Target, a bacterial SET domain-containing protein (the sequence may be one domain of it): MLKLASKVYLSSSKIPNSGRGVFAKENIKKGEIIEVAPILVLIYKDIVDTKWNLLFEYYFWMDDFIVLALGYGSLYNHSKNPNCKYKINREKKTITFTAIKDIKKDEEIVFNYKGTTNPKTPLWFER

Starting binder, a nanobody, with residues numbered sequentially along the chain: QVQLVESGGGVVQTGDSLMLSCTVSGHVDRYDYVGWFRQTPRKQREFVAAIRVKDGITIYGNSVKGRFTVSRDNAKNMVYLRMNSLKPEDTAVYFCAVIKLGLGLRHILDQVEYWGQGTQVTVSS

The predicted pose of the binder on its target:
């Protein structure tokens, strides 16, 4: 089931060279689901070697597939000190963002792009 | 422990081609990509190109727009960057890098695990 991100807004990120970021509109508690957004699942061969465009900056490059997340999904920025985690459900074609600590109003919501997307297969061991 | 040594830099003319090489030593099988970045003075390092260790899939940055090609020779543990139709704006120090890419290219600089020392490329008009 999709969940609208009712507690967020877009603004210029304070992270250098990151464009816009997703910010908390109000306090968000640890463990709260921030958004469940739909994703487009794309095939590597349809994207690599194509003419560059802005979407290349916003794709999520998984081991066996590429994701474009809708809603706010592809707009969340990366941090090594995240306040949010993500989980992809490939069968339902959704991405879920969940707070991993209390997030104060006007704080940027960020996750670690190197984090585990699924517990089954580590990204760096795929063949 | 991974070590990266770049070679092949130098001074060339506008329109020339040049091939950079990166010798990769150590255990890279635990990482996702080996790639190239470049840096001009007073600017952040810019992603140029990368090749995926497990299967050779390549990814390119915006600035090179089909002029550059990344490739590899696994028997020699070498990664290459062939640069064609060079322009003065390609003048930079070029760095080889080992990358553990989690998701997105917008933050690829924060996903580099090891850097080489860099090799200078200078393109004269």
């Amino acid at each position: 089931m999709l969940k609208l991100a009712s507690k967020v807004y877009l603004s210029s990120s304070k992270i250098p060279n990151s464009g816009r970021g997703v910010f908390a509109k109000e306090n968000i508690k640890k463990g709260e689901i921030i958004e469940v957004a739909p994703i487009l699942v794309l095939i590597y061969k349809d994207i690599v070697d194509t003419k560059w465009n802005l979407l290349f900056e916003y794709y999520f490059w998984m081991d066996d597939f590429i994701v474009l997340a809708l809603g706010y999904g592809s707009l969340y920025n990366h941090s090594k000190n995240p306040n949010c985690k993500y989980k992809i459900n490939r069968e339902k074609k959704t991405i879920t963002f969940t707070a991993i600590k209390d997030i104060k109003k006007d704080e940027e919501i960020v996750f670690n792009y190197k984090g585990t997307t699924n517990p089954k297969t580590p990204l760096w061991f795929e063949r | 422990q991974v070590q990266l040594v770049e070679s092949g830099g130098g001074v060339v003319q506008t329109g020339d081609s040049l091939m950079l090489s990166c010798t990769v030593s150590g255990h890279v099988d635990r990482y996702d990509y080996v790639g190239w970045f470049r840096q001009t003075p007073r600017k952040q390092r810019e992603f140029v190109a990368a090749i995926r260790v497990k299967d050779g899939i390549t990814i390119y940055g915006n600035s090179v727009k089909g002029r550059f090609t990344v490739s590899r020779d696994n028997a020699k543990n070498m990664v290459y960057l062939r640069m064609n139709s060079l322009k003065p704006e390609d003048t930079a120090v070029y760095f080889c890098a080992v990358i553990k890419l989690g998701l997105g290219l917008r933050h690829i600089l924060d996903q580099v695990e090891y850097w080489g020392q860099g090799t200078q490329v200078t393109v004269s008009s």

Every structure and every binding effect below was computed from models, not measured, so each one is a prediction.

## Step 1: Arg106Tyr

Arg106 sat in the binder's third CDR loop. Its side chain hydrogen-bonded to the backbone of the target's Ser18 and Ser74 and to Asn77, and it lay against the target's Glu57 and Tyr58. The swap put an aromatic ring with a single hydroxyl in its place.

Arg106Tyr was predicted to impair binding severely, so the starting design remained the parent. The model found no placement of the variant it could trust, which left no new contacts to read. The likely reason is that tyrosine has neither arginine's positive charge nor its capacity for several hydrogen bonds at once.

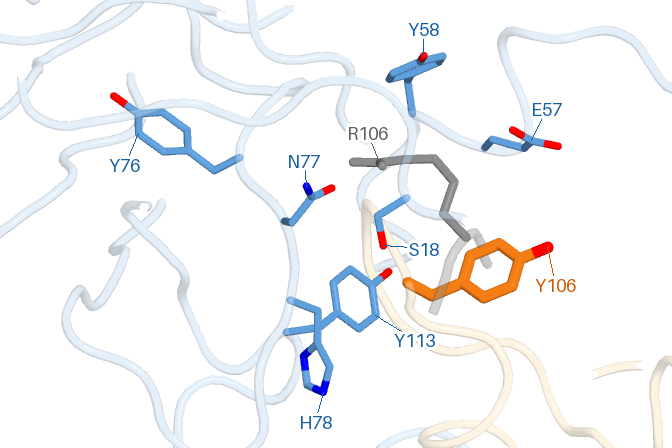
Close-up of Arg106Tyr, with the old side chain in gray, the new one in orange and target residues, including Ser18, Glu57, Tyr58 and Asn77, in blue. The close-ups each come from a single predicted structure, whose polar contacts are dashed; some don't hold up in repeat predictions, and the text doesn't count them.

## Step 2: His107Asn

Next along the same loop, His107 hydrogen-bonded to the target's Asn77 and to the backbone of His78, and its ring rested on both residues. Asparagine is also polar and can hydrogen-bond, but it is smaller and has no ring.

The prediction was a large loss of binding, and the parent stayed as it was. Again the variant had no reliable modelled pose. Since asparagine keeps some hydrogen-bonding ability, the missing ring is a reasonable suspect.

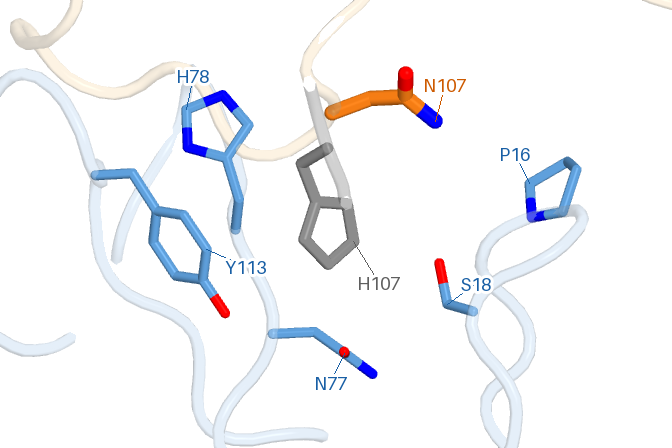
Close-up of His107Asn, the variant laid onto the earlier design's pose, with target residues including Asn77, His78 and Tyr113.

## Step 3: Gly102Glu

Gly102, also in the third CDR loop, made only slight contact with the target's Trp61 and Tyr113. The swap gave this position a long, negatively charged side chain where there had been none.

Binding was predicted to be strongly impaired, and the swap was dropped. No dependable pose emerged. Glycine's small size probably matters here: a bulky, charged group may not fit where the loop runs close to the target's aromatic residues.

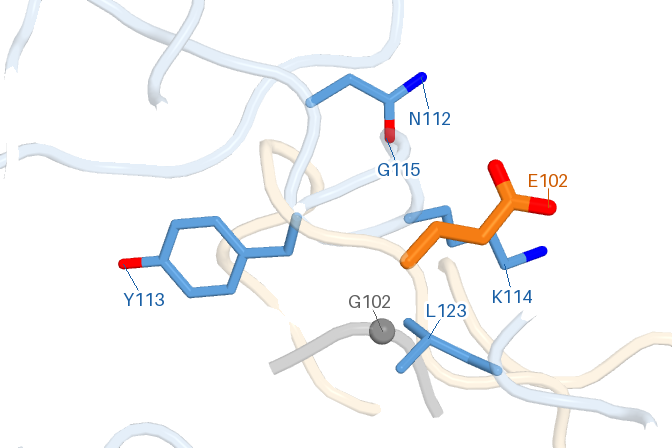
Close-up of Gly102Glu, the variant laid onto the earlier design's pose, with target residues including Tyr113, Lys114 and Leu123.

## Step 4: Arg30Glu

Arg30 was in the first CDR loop and had no lasting contact with the target. Glutamate reversed its charge.

Predicted binding was about unchanged, so the parent was kept. Glu30 found no steady target contact either, which fits the flat result: even a full charge reversal had little to act on at this position.

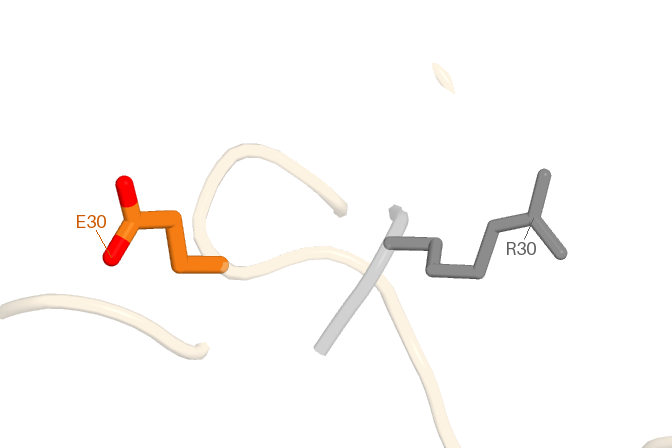
Close-up of Arg30Glu, the old binder laid onto the new pose, with no target residue close enough to be drawn.

## Step 5: His107Tyr

This step returned to His107, still bonded to the target's Asn77 and the backbone of His78 and resting on both. Unlike asparagine, tyrosine offers a ring as well as a polar group.

The swap was predicted to leave binding roughly where it was, and it was not carried forward. Tyr107 reproduced all of the histidine's contacts. Elsewhere, the binder's Gln44 lost its hydrogen bond to the target's Asn17, Gln111 moved from the target's Lys114 to Tyr113, and the backbone of Gly102 bonded to that of Trp61. A polar aromatic side chain seems to be what this spot accepts.

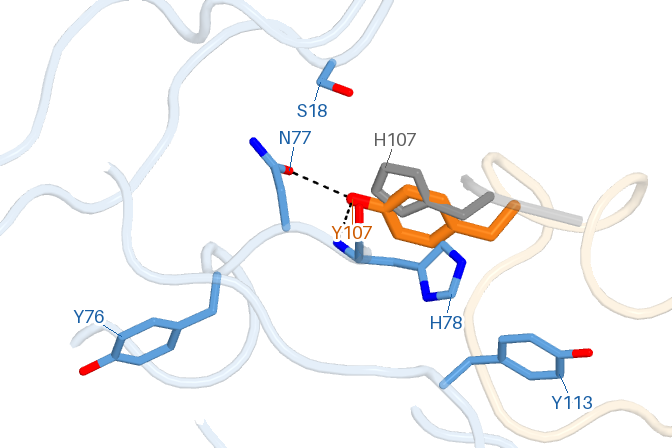
Close-up of His107Tyr, with target residues including Tyr76, Asn77 and His78.

## Step 6: Arg106Leu

Arg106 was tested again, this time with a greasy side chain replacing the one that bonded to the target's Ser18 and Ser74 backbone and to Asn77, and lay against Glu57 and Tyr58.

Leucine, like tyrosine, was predicted to impair binding by a wide margin, and the parent did not change. The model could not place the variant with confidence. Leucine has no charge and cannot form side-chain hydrogen bonds, so it probably left those polar partners unsatisfied.

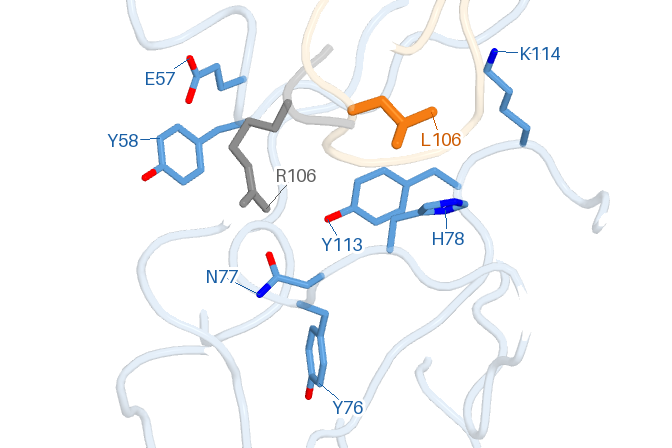
Close-up of Arg106Leu, with target residues including Glu57, Tyr58 and Asn77.

## Step 7: Leu105Tyr

Leu105, in the third CDR loop, just grazed the target's Phe56 and Trp61. Tyrosine brought a larger, aromatic side chain ending in a hydroxyl.

The outcome was a large predicted drop in binding, and leucine stayed in the parent. There was no trustworthy pose to examine. One possibility is that the polar hydroxyl was poorly suited to such greasy neighbors, though the model gave no contacts to confirm it.

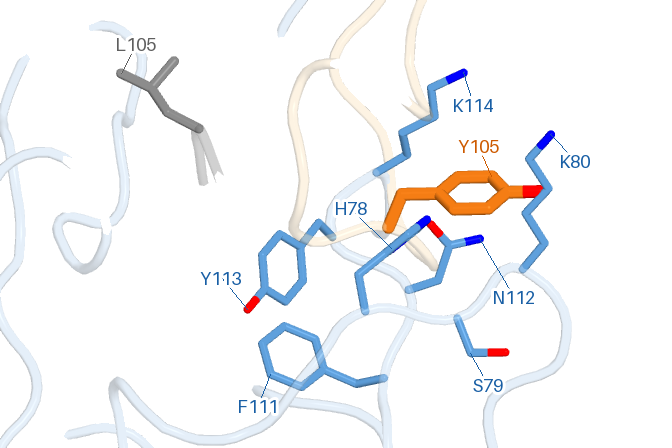
Close-up of Leu105Tyr, the variant laid onto the earlier design's pose, with target residues including His78, Phe111 and Tyr113.

## Step 8: Asp29Pro with Gly56Asp

Two swaps were made together. Asp29 lay in the first CDR loop and Gly56 in the second, and neither had a steady contact with the target.

The pair was predicted to improve binding greatly and became the new parent. Neither Pro29 nor Asp56 touched the target steadily. The changes appeared elsewhere: the binder's Tyr31 hydrogen-bonded to the target's Asp64, Ile59 packed on Phe56, and the backbone of Lys100 bonded to Tyr113. In exchange, Arg52 no longer packed on Tyr44, nor Gln111 on Lys114. The effect may have come through the shape of the loops, but the contacts do not prove it, and the two swaps were never separated.

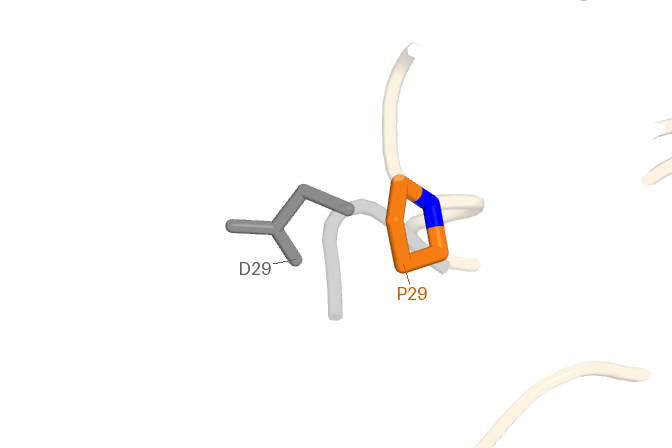
Close-up of Asp29Pro, with no target residue close enough to be drawn.

## Step 9: Gln111Asn

In the new parent, Gln111 of the third CDR loop packed on the target's Tyr113. Asparagine keeps the same polar group on a side chain one carbon shorter.

That small change was predicted to impair binding heavily, and the swap was rejected. Asn111 lost the packing on Tyr113 and only brushed Lys114, while the binder's Ile59 came away from the target's Phe56. The shorter side chain probably could not cover the tyrosine.

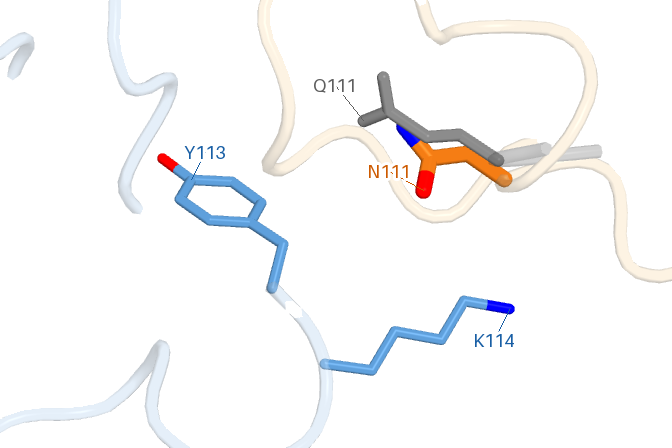
Close-up of Gln111Asn, with the target's Tyr113 and Lys114.

## Step 10: Leu103Ile

Leu103, in the third CDR loop, packed among the target's Phe60, His78, Phe111 and Tyr113. Isoleucine has the same number of carbons, branched closer to the backbone.

The swap was predicted to improve binding, by a clear but not dramatic margin, and Ile103 entered the parent. It packed on the same four residues, so the contacts do not explain the gain. They show only that a greasy side chain of this size still fitted the pocket.

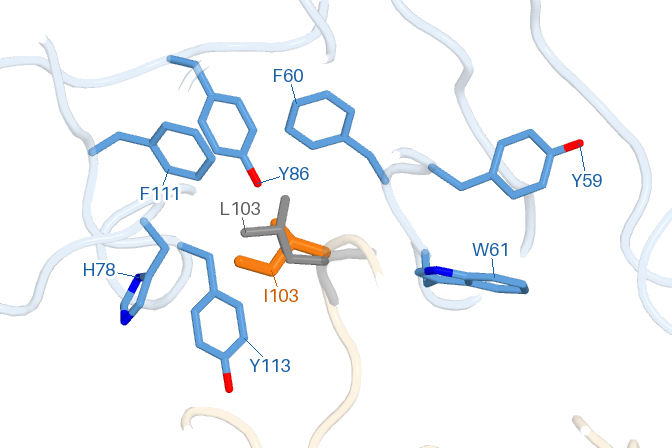
Close-up of Leu103Ile, with target residues including Phe60, His78, Phe111 and Tyr113.

## Step 11: Arg52Asn with Leu101Trp

Arg52, in the second CDR loop, had a side chain hydrogen-bonded to the backbone of the target's Asp63. Leu101, in the third, packed on Trp61. One swap shortened a charged residue, and the other enlarged a greasy one.

Together they were predicted to impair binding strongly, and the parent stood. Neither new residue had a confident placement. Losing arginine's reach and charge near an acidic residue may have hurt, as may the bulk of tryptophan, but this step cannot divide the blame.

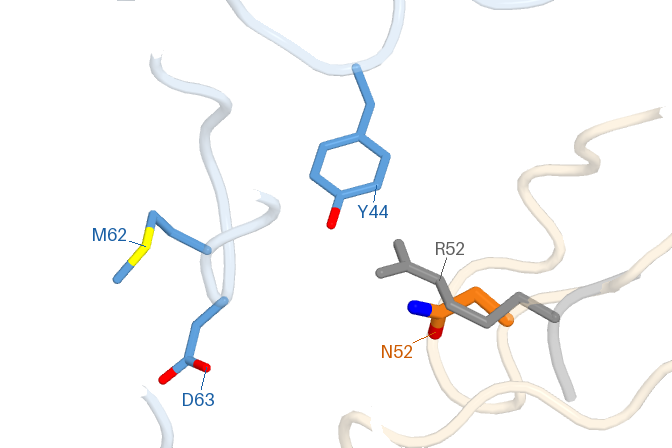
Close-up of Arg52Asn, with the target's Tyr44, Met62 and Asp63.

## Step 12: Tyr31His with Leu101Tyr

Tyr31, in the first CDR loop, packed on the target's Asp63 and hydrogen-bonded to Asp64. Leu101 again started out packed on Trp61.

This pair, too, was predicted to weaken binding greatly, and it was set aside. The pose nevertheless showed many new contacts. His31 bonded to Asp63 instead of Asp64. Tyr101 bonded to the backbone of Trp61 and Asp63 and packed on Met62 and Asp63, but no longer on Trp61. Meanwhile, Ile59 lost Phe56, and the backbone bonds from Lys100 to Tyr113 and from Gly102 to Trp61 disappeared. The new polar contacts probably did not repay the displaced ones, and neither swap can be singled out.

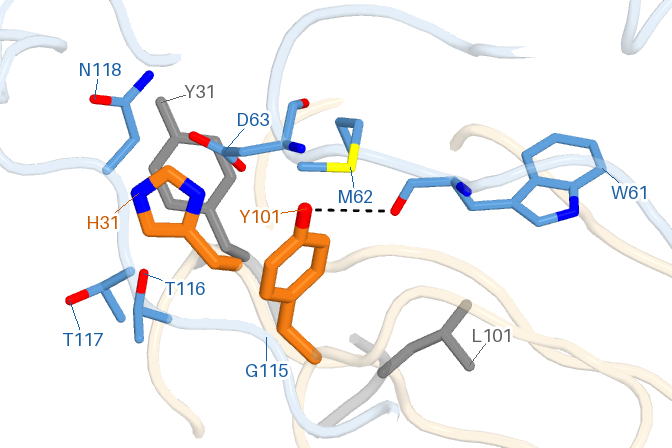
Close-up of Leu101Tyr and Tyr31His, the old binder laid onto the new pose, with target residues including Trp61, Met62, Asp63 and Gly115.

## Step 13: Leu105Arg

By now Leu105 had firmer contacts than in the starting design: it packed on the target's Phe56 and Glu57, and its backbone bonded to that of Phe56. Arginine made the side chain long and positively charged.

Predicted binding fell sharply, and Leu105 was retained. No reliable pose was found. Although the target's Glu57 has the opposite charge, placing a charged group against Phe56 was probably too costly.

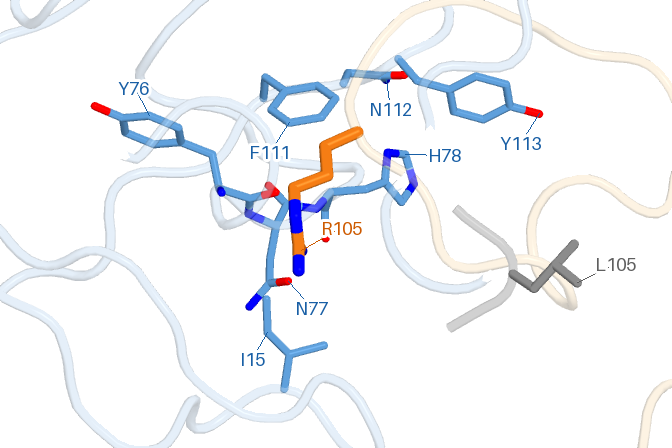
Close-up of Leu105Arg, the variant laid onto the earlier design's pose, with target residues including Asn77, His78, Phe111 and Tyr113.

## Step 14: Arg106Ile

In the current parent, Arg106 was held even more extensively. Its side chain bonded to the backbone of the target's Glu57, Ser74 and Tyr76 and to Asn77, its own backbone bonded to Glu57, and it packed on Ser18, Glu57 and Tyr58. Isoleucine was the swap.

The prediction was another severe loss, and arginine stayed. As with tyrosine and leucine, the model had no confidence in any pose. Isoleucine offers neither charge nor side-chain hydrogen bonds, which is probably why it could not stand in for arginine.

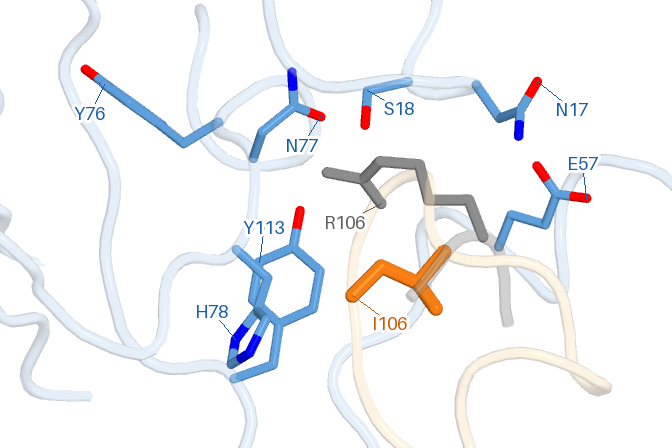
Close-up of Arg106Ile, with target residues including Ser18, Glu57, Tyr76 and Asn77.

## Step 15: Ile103Pro

Ile103 packed on the target's Phe60, His78, Phe111 and Tyr113. Proline is also nonpolar, but its ring ties the side chain to the backbone and stiffens the loop.

The swap was predicted to impair binding by a large margin, and the parent kept Ile103. Pro103 still packed on Phe60, Phe111 and Tyr113, but exchanged His78 for Tyr86. The backbones of Asp110 and Val112 gained bonds to Lys114, while Ile59 lost Phe56 and the backbone of Lys100 lost Tyr113. Proline's rigidity probably disturbed the loop, since much of the greasy contact survived.

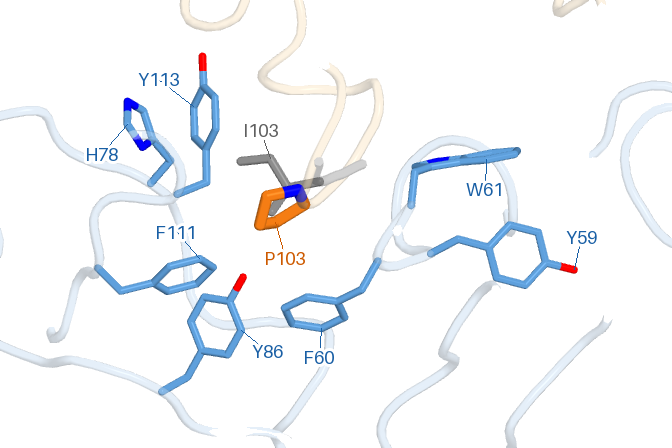
Close-up of Ile103Pro, with target residues including Phe60, His78, Tyr86 and Phe111.

## Step 16: Leu105Phe

Leu105 still packed on the target's Phe56 and Glu57, with its backbone bonded to that of Phe56. Phenylalanine added an aromatic ring without tyrosine's hydroxyl.

This swap was predicted to improve binding plainly, and it was carried into the parent. Phe105 kept the earlier contacts and also packed on Trp52 and Trp61. The side chain of the binder's Lys65 bonded to the backbone of Asp49 and Thr50, while Ile59 lost Phe56. The broader nonpolar ring probably suited this aromatic patch. Tyrosine had fared badly here, but in an earlier parent, so the comparison is not exact.

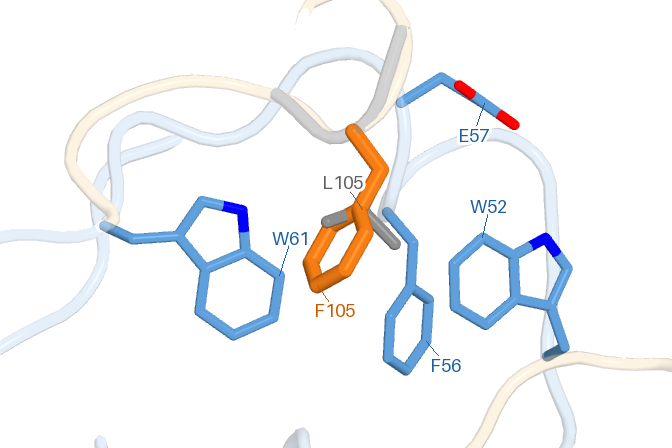
Close-up of Leu105Phe, with the target's Trp52, Phe56, Glu57 and Trp61.

## The best design

The best design overall was the one from step 16, carrying Asp29Pro, Gly56Asp, Leu103Ile and Leu105Phe. It was predicted to bind far better than the starting design.

Best binder: QVQLVESGGGVVQTGDSLMLSCTVSGHVPRYDYVGWFRQTPRKQREFVAAIRVKDDITIYGNSVKGRFTVSRDNAKNMVYLRMNSLKPEDTAVYFCAVIKLGIGFRHILDQVEYWGQGTQVTVSS

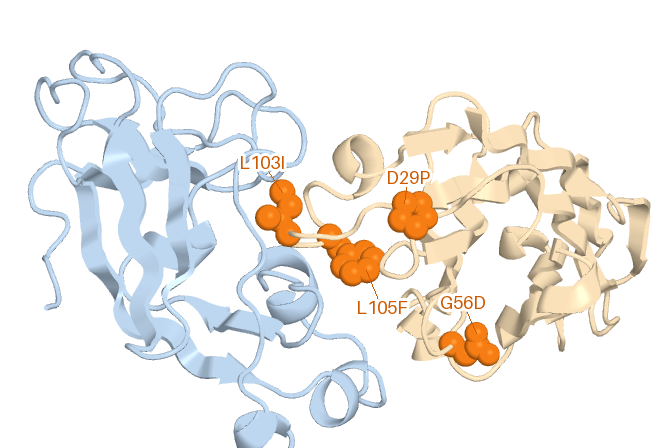
The whole final complex, with the target in pale blue, the binder in pale orange and the side chains that differ from the start as orange spheres.

## What this target wants from a binder

The predictions favored a third CDR loop that combines greasy and polar anchors. Position 106 called for arginine, placed among the target's Ser18, Glu57, Ser74, Tyr76 and Asn77; tyrosine, leucine and isoleucine all failed there. Position 107 favored a polar aromatic side chain facing Asn77 and His78: histidine and tyrosine scored alike, while the smaller asparagine did not hold up.

Position 103 wanted a flexible, greasy side chain against Phe60, His78, Phe111 and Tyr113. Isoleucine was preferred to leucine, and proline was best avoided. Position 105 favored nonpolar phenylalanine beside Trp52, Phe56 and Trp61, with arginine a poor choice and tyrosine a doubtful one. Position 111 needed glutamine's length to cover Tyr113, and position 102 was better left as glycine than given a large acidic group.

Other lessons are less certain. Arg52, Tyr31 and Leu101 made useful-looking contacts around Trp61, Asp63 and Asp64, and the predictions favored keeping them, but their replacements were tried only in pairs. Asp29Pro and Gly56Asp helped greatly as a pair without touching the target, so residues outside the contact surface can matter, though either swap's share is unknown. Position 30 tolerated a charge reversal, which makes it a freer place to vary.